The target is a corrinoid adenosyltransferase from Candidatus Curtissbacteria. Its site is a mostly helical, hydrophobic surface bordered by charged side chains, and the design is a 63-residue, two-helix minibinder.

Target sequence: MDSGQVLRPRSGPFKDREFNRTARMTKQKLIIKKLLRIQSELFVLGADLATPADVKTKVPRITKRYITRLEEEIDSWSDKLPKLRNFILPGGNKVGSKLHLARSVVRRAERAIVDLNRQEKINQNVLIYTNRLSDWFFVAARYINKLENIRENIWKGRG

Starting binder: RKKKTLKDFQKNLNEIFDHIFEVMIELESEDDDDGDDKDDKEEIERIIEKFEKWEEFFKKFFR

Structure prediction before any mutation:
């Protein structure tokens, strides 16, 4: 059933094709929503770091809820991913590569936060959030690569 | 807070934002054969609007 044919030929049961297309689109929209949320959280992260920890302000701070949400999403995706030795993805995944680039910048930002924490008191949740965000991008890249592999097998039967 | 450290941070955050933006655009474009869906168009516009608001905030906040 995983012929990977494009939609132009009408093959297989119609219900199976429409279900698979809808499920893929739903998962992609959920990933976009999570990415938009993370952008909003990075706004808070930047404002938190720019405001000394002992200054009372209306600027929002990173809370533990920001961290646990990342951890819940990491765990949820990890449960759906094969073990690394069994993970097979074709090359050429642009979305996954861009997520790995984002991860590398997050790791650089974490090192800068560690250096700041050695000199000034900062909200420790900022450091923990940044550490978890690095893992989030790693797992998201693996998950998106898996989605595109499944999509190609169903969507296209030929290269 | 040291201004040099905050500038380095702003640069890092902007790069992360740019990569996230590119991912979202790539995800929306992967369904080109259904490209007349209004929900997809509205989602792309929402992504662009968020990115513009983020840039405006950074300009004001980090001067």
């Amino acid at each position: 059933m995983d012929s990977g044919q494009v939609l132009r030929p009408r093959s297989g049961p119609f219900k199976d094709r429409e279900f698979n297309r809808t499920a893929r689109m739903t998962k992609q929209k959920l990933i976009i929503k999570k990415l938009l949320r993370i952008q909003s959280e990075l706004f808070v992260l930047g404002a938190d770091l720019a405001t000394p920890a002992d200054v009372k302000t209306k600027v929002p701070r990173i809370t533990k809820r920001y961290i646990t949400r990342l951890e819940e999403e990491i765990d949820s995706w990890s449960d759906k991913l094969p073990k690394l030795r069994n993970f097979i993805l074709p090359g050429g995944n642009k979305v996954g590569s861009k997520l790995h680039l984002a991860r590398s910048v997050v790791r650089r930002a974490e090192r800068a936060i560690v250096d700041l924490n050695r000199q000034e008191k900062i909200n420790q949740n900022v450091l923990i959030y940044t550490n978890r965000l690095s893992d989030w991008f790693f797992v998201a890249a693996r998950y998106i690569n898996k989605l595109e592999n499944i999509r190609e097998n169903i969507w296209k039967g030929r290269g | 807070r040291k201004k040099k450290t905050l500038k380095d941070f702003q640069k890092n955050l902007n790069e992360i934002f740019d990569h996230i933006f590119e991912v979202m655009i790539e995800l929306e474009s992967e369904d080109d054969d259904d490209g007349d869906d209004k929900d997809d168009k509205e989602e792309i516009e929402r992504i662009i609007e968020k990115f513009e608001k983020w840039e405006e905030f950074f300009k004001k906040f980090f001067r």

All structures and binding outcomes here are computed, with no experiment behind them. Each variant is built on the best design so far, the incumbent, and compared with it.

Put simply, mutating valine 23 to leucine and phenylalanine 57 to valine is predicted to make the binder stick less tightly. Val23, on the first helix, sits against target Leu35, Lys98 and Leu99, while Phe57, on the second, meets target Phe43. The variant cannot be placed reliably, so contacts cannot apportion the blame.

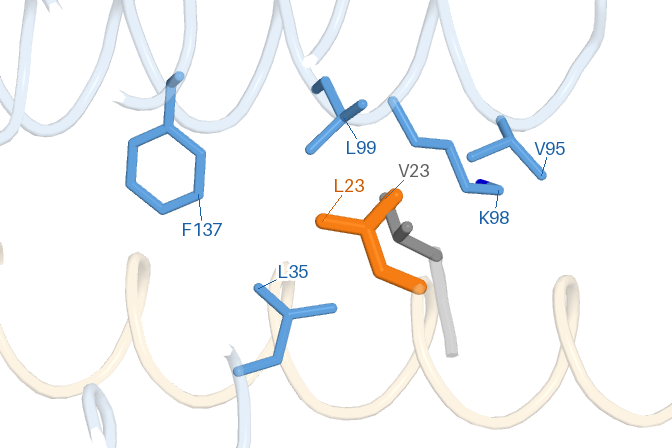
Valine 23 to leucine near target Leu35, Lys98 and Leu99, with the old side chain gray, the new one orange and target residues blue. Only one of the repeated predictions is pictured each time, with dashes for its possible hydrogen bonds; the discussion ignores those that don't recur across predictions.

For arginine 1 to histidine with aspartate 39 to glutamate, predicted binding is steady. The binder's first residue trades a salt bridge with target Glu120 for a graze of Gln119, suggesting that bridge is dispensable. Binder position 39 has no lasting contact either way. The incumbent stays.

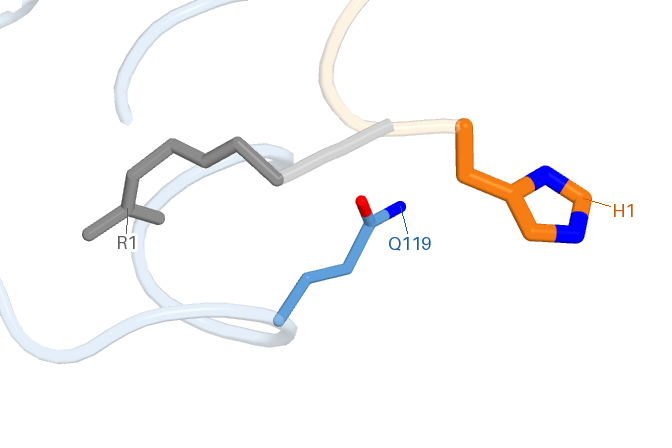
Arginine 1 to histidine near target Gln119, with the old binder overlaid on the new pose.

The consequence of valine 23 to arginine plus leucine 27 to tryptophan is greatly weakened predicted binding. Leu27 normally nestles among target Gln28, Ile31, Ile32 and Val95. Adding charge and bulk to this largely greasy stretch plausibly spoils the fit, though no dependable bound structure emerges to confirm it.

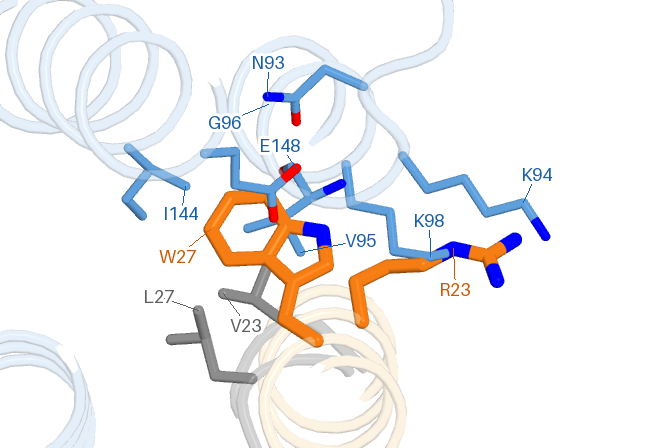
Leucine 27 to tryptophan and valine 23 to arginine, overlaid on the earlier pose near target Val95 and Lys98.

With arginine 1 to isoleucine, phenylalanine 9 to tyrosine, and isoleucine 20 and leucine 27 both to serine, the binder is expected to grip far worse. In the incumbent, Phe9 contacts target Leu49 and Ile113, and Ile20 contacts target Leu35, Gln39 and Phe137. The serines probably strip away important hydrophobic surface, but the variant's placement is uncertain.

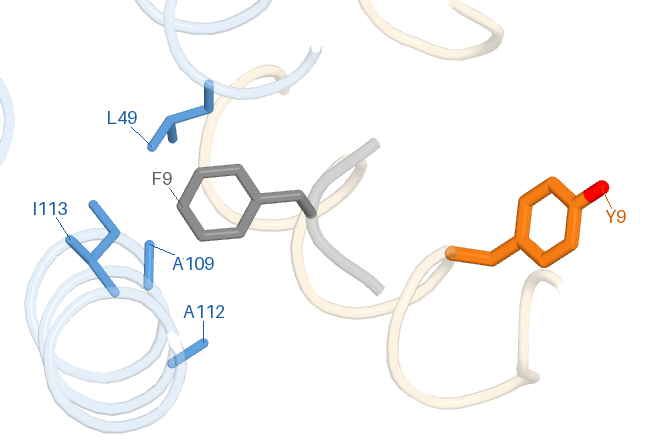
Phenylalanine 9 to tyrosine, overlaid on the earlier pose near target Leu49 and Ile113.

Mutating glutamate 28 to leucine and phenylalanine 57 to lysine makes the modelled binder stick more tightly. Both positions keep their target partners, Ile32 and Phe43 respectively. Leucine probably suits Ile32 better than a carboxylate does, while lysine can lay its carbon chain against the ring and leave its charge in water. Both mutations carry forward.

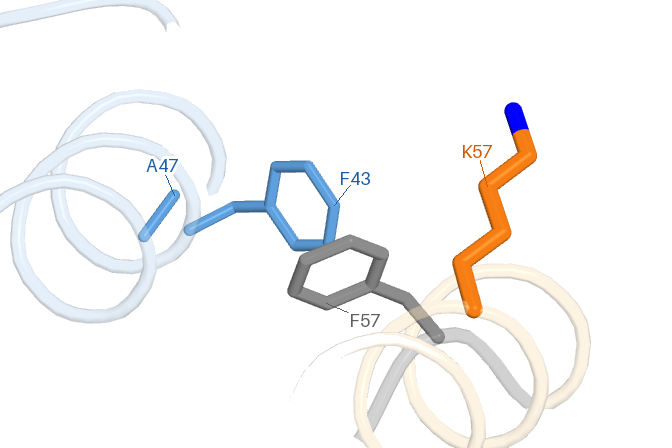
Phenylalanine 57 to lysine beside target Phe43 and Ala47.

For phenylalanine 9 to leucine with aspartate 31 to serine, computed binding is higher. Leu9 retains target Leu49, Ala112 and Ile113 and exchanges Leu116 for Ala109, perhaps settling in more easily than a rigid ring. In the binder's loop, Ser31 only brushes target Met25, which the aspartate leaned on, and binder Phe61 loses target Val59. This becomes the incumbent.

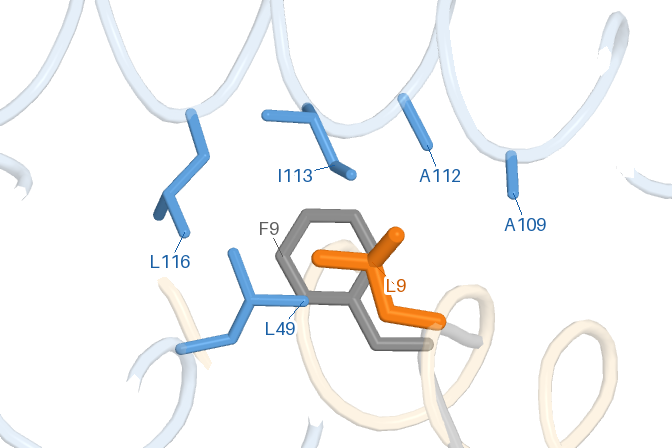
Phenylalanine 9 to leucine among target Leu49, Ala109, Ala112 and Ile113.

The consequence of phenylalanine 51 to histidine plus phenylalanine 61 to isoleucine is strengthened predicted binding. Binder position 51 has no steady target contact before or after, and Ile61 meets the same target residues as the ring did, Phe43 and Ala47. Binder Phe17 picks up target Leu42, but otherwise the contacts explain little. Both mutations are kept.

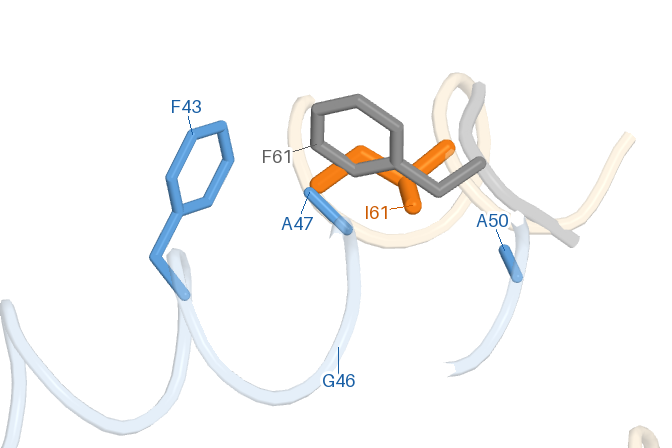
Phenylalanine 61 to isoleucine beside target Phe43 and Ala47.

With arginine 1 to lysine, valine 23 to glycine, aspartate 34 to asparagine and phenylalanine 62 to leucine, the predicted grip is about the same. Gly23 gives up most of valine's packing, and Asn34 loses a faint contact with target Arg21. Meanwhile Lys1 rests against target Gln119, and Leu62 reaches target Leu49 as binder Leu9 lets go of it. Gains may offset losses, and nothing is adopted.

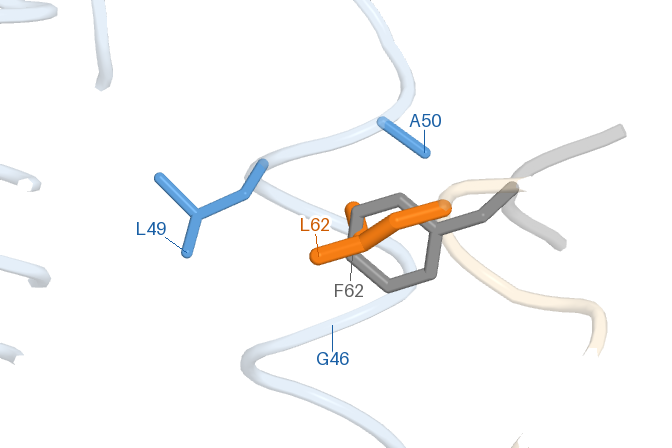
Phenylalanine 62 to leucine near target Gly46, Leu49 and Ala50.

Put simply, aspartate 8 to arginine with asparagine 12 to alanine leaves the modelled binder sticking much as before. Unlike the aspartate, Arg8 reaches the target, touching Ala112 and forming a salt bridge with Asp115. Ala12 keeps target Ala109 but loses the hydrogen bond to Arg108. This looks like an even trade, and the incumbent stands.

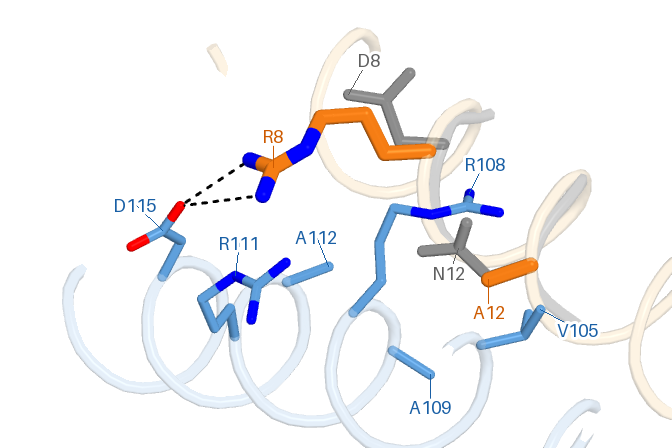
Aspartate 8 to arginine and asparagine 12 to alanine near target Arg108, Ala112 and Asp115.

For isoleucine 16 and phenylalanine 17 both to leucine, methionine 24 to glutamine and lysine 50 to glutamate, predicted binding is higher. Leu16 swaps target Val105 for Ala102 while holding Leu42, Val106 and Phe137. Leu17 stays against target Gln39, though its backbone hydrogen bond and the Leu42 contact go. Gln24 adds a hydrogen bond to the target backbone at Ile32, and Glu50 sits more firmly against target Leu36. Better shape matching and the new bond may both help, and all four carry forward together.

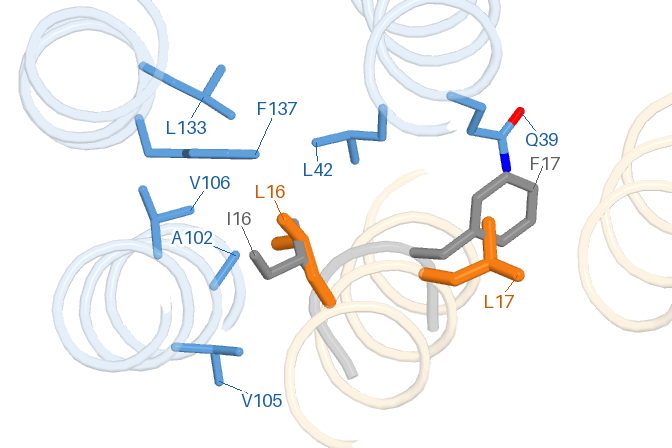
Isoleucine 16 and phenylalanine 17 to leucine near target Gln39, Leu42, Ala102 and Phe137.

The consequence of aspartate 8 to arginine plus asparagine 12 to alanine, now on this newer incumbent, is preserved predicted binding. Again a salt bridge to target Asp115 appears as the hydrogen bond to Arg108 disappears, which supports reading it as a balanced exchange. Neither mutation is kept.

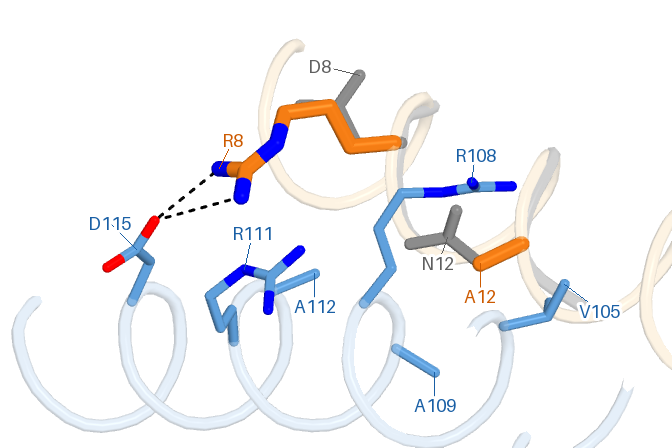
Aspartate 8 to arginine and asparagine 12 to alanine beside target Arg108, Ala109 and Asp115.

With lysine 2 to leucine, threonine 5 and asparagine 12 both to alanine, and phenylalanine 58 to valine, the binder is predicted to grip far worse. The first three remove, respectively, a salt bridge to target Glu120 and hydrogen bonds to target Gln119 and Arg108. Val58 falls short of target Leu42 and Phe43, which the ring covered. Ala12 was tolerated alongside Arg8, so the other losses or their sum are the likelier cause.

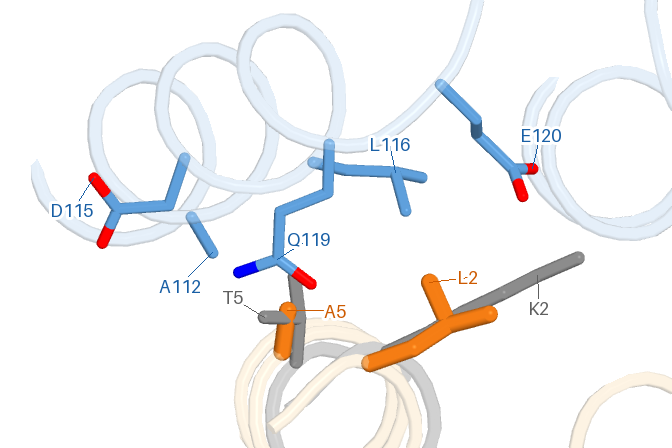
Lysine 2 to leucine and threonine 5 to alanine near target Leu116, Gln119 and Glu120.

Mutating threonine 5 to isoleucine, leucine 13 to serine, glutamate 30 to phenylalanine and lysine 57 to arginine makes the modelled binder stick less tightly. Ile5 gains packing but forfeits the hydrogen bond to target Gln119, and Ser13 abandons target Leu45. Phe30 adds target Gln28 and avoids repulsion from Glu148, but loses a backbone hydrogen bond to Arg151. Arg57 still meets target Phe43. The losses apparently outweigh the added surface.

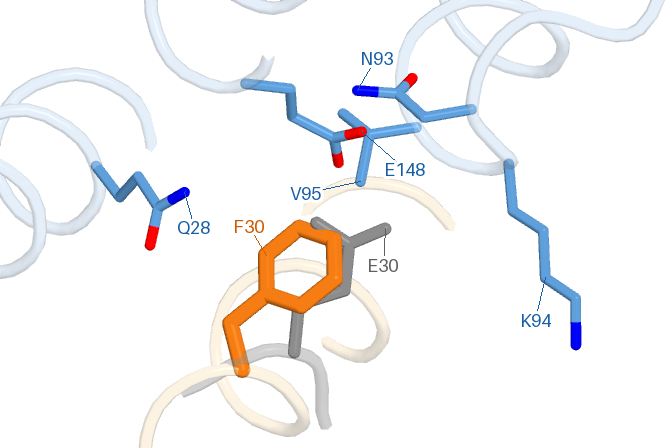
Glutamate 30 to phenylalanine near target Gln28, Val95 and Glu148.

For glutamate 26 to arginine with leucine 27 to glutamate, computed binding is lower. Arg26 loses target Lys94 and Lys98, neighbours that should prefer an acid. Glu27 loses target Ile31 and Val95 and brings negative charge near Glu148. Either mismatch could account for the drop.

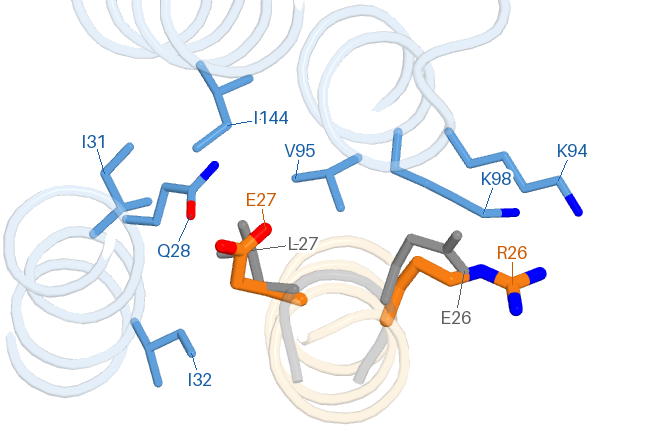
Leucine 27 to glutamate and glutamate 26 to arginine near target Ile31, Lys94, Val95 and Lys98.

The consequence of valine 23 to isoleucine plus aspartate 32 to leucine is essentially unchanged predicted binding. Ile23, branched like valine, keeps target Leu35, Lys98 and Leu99, and binder loop position 32 finds no stable partner with either residue. The incumbent remains.

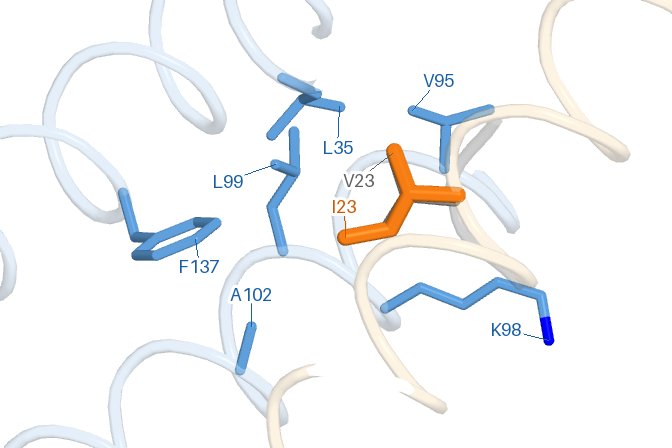
Valine 23 to isoleucine among target Leu35, Lys98 and Leu99.

With leucine 28 to phenylalanine and glutamate 30 to lysine, the binder is expected to grip about the same. Lys30 turns the like-charge encounter with target Glu148 into a salt bridge, but Phe28 only skims target Ile32, where leucine sat snugly. The effects may cancel, and neither mutation is retained.

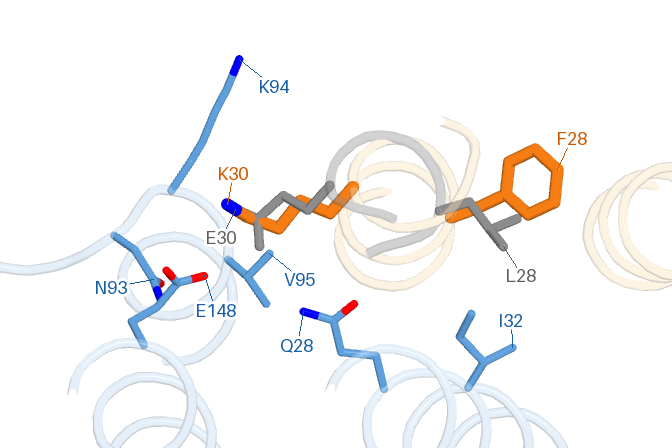
Glutamate 30 to lysine and leucine 28 to phenylalanine near target Ile32 and Glu148.

The best design overall is the incumbent carrying Leu9, Leu16, Leu17, Gln24, Leu28, Ser31, Glu50, His51, Lys57 and Ile61. It has a confidently modelled interface and is predicted to bind far better than the start.

Final binder: RKKKTLKDLQKNLNELLDHIFEVQIELLSESDDDGDDKDDKEEIERIIEEHEKWEEKFKKIFR

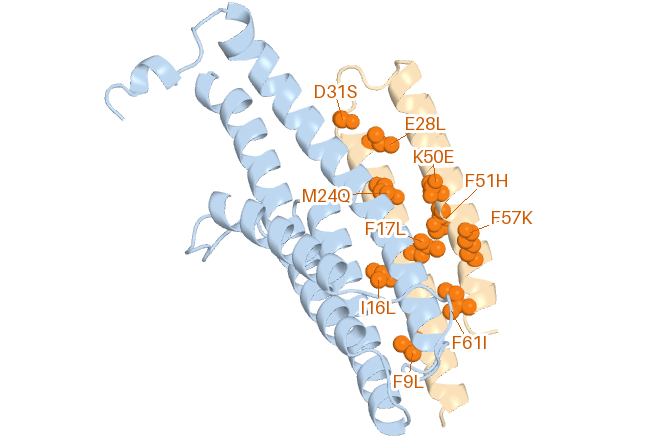
The final complex, with the target pale blue, the binder pale orange and side chains that differ from the start as orange spheres.

The predictions favor a largely aliphatic stripe along the binder's first helix: leucine at 9, 13, 16, 27 and 28, isoleucine at 20, and valine or isoleucine at 23, where glycine is also tolerated in one combination. On the second helix, Trp54, Lys57, Phe58 and Ile61 gather around target Phe43, with no ring needed at 57 or 61. Polar binder residues fit where they have partners: Lys2 with target Glu120, Thr5 with target Gln119, Asn12 with target Arg108, Gln24 with the target backbone, and Glu26 beside the target's lysines.

Because the mutations come in groups, these individual preferences are inferences. With that caveat, the predictions argue against serine at 13, 20 or 27, leucine or arginine at 23, arginine at 26, tryptophan or glutamate at 27, and valine at 57 or 58.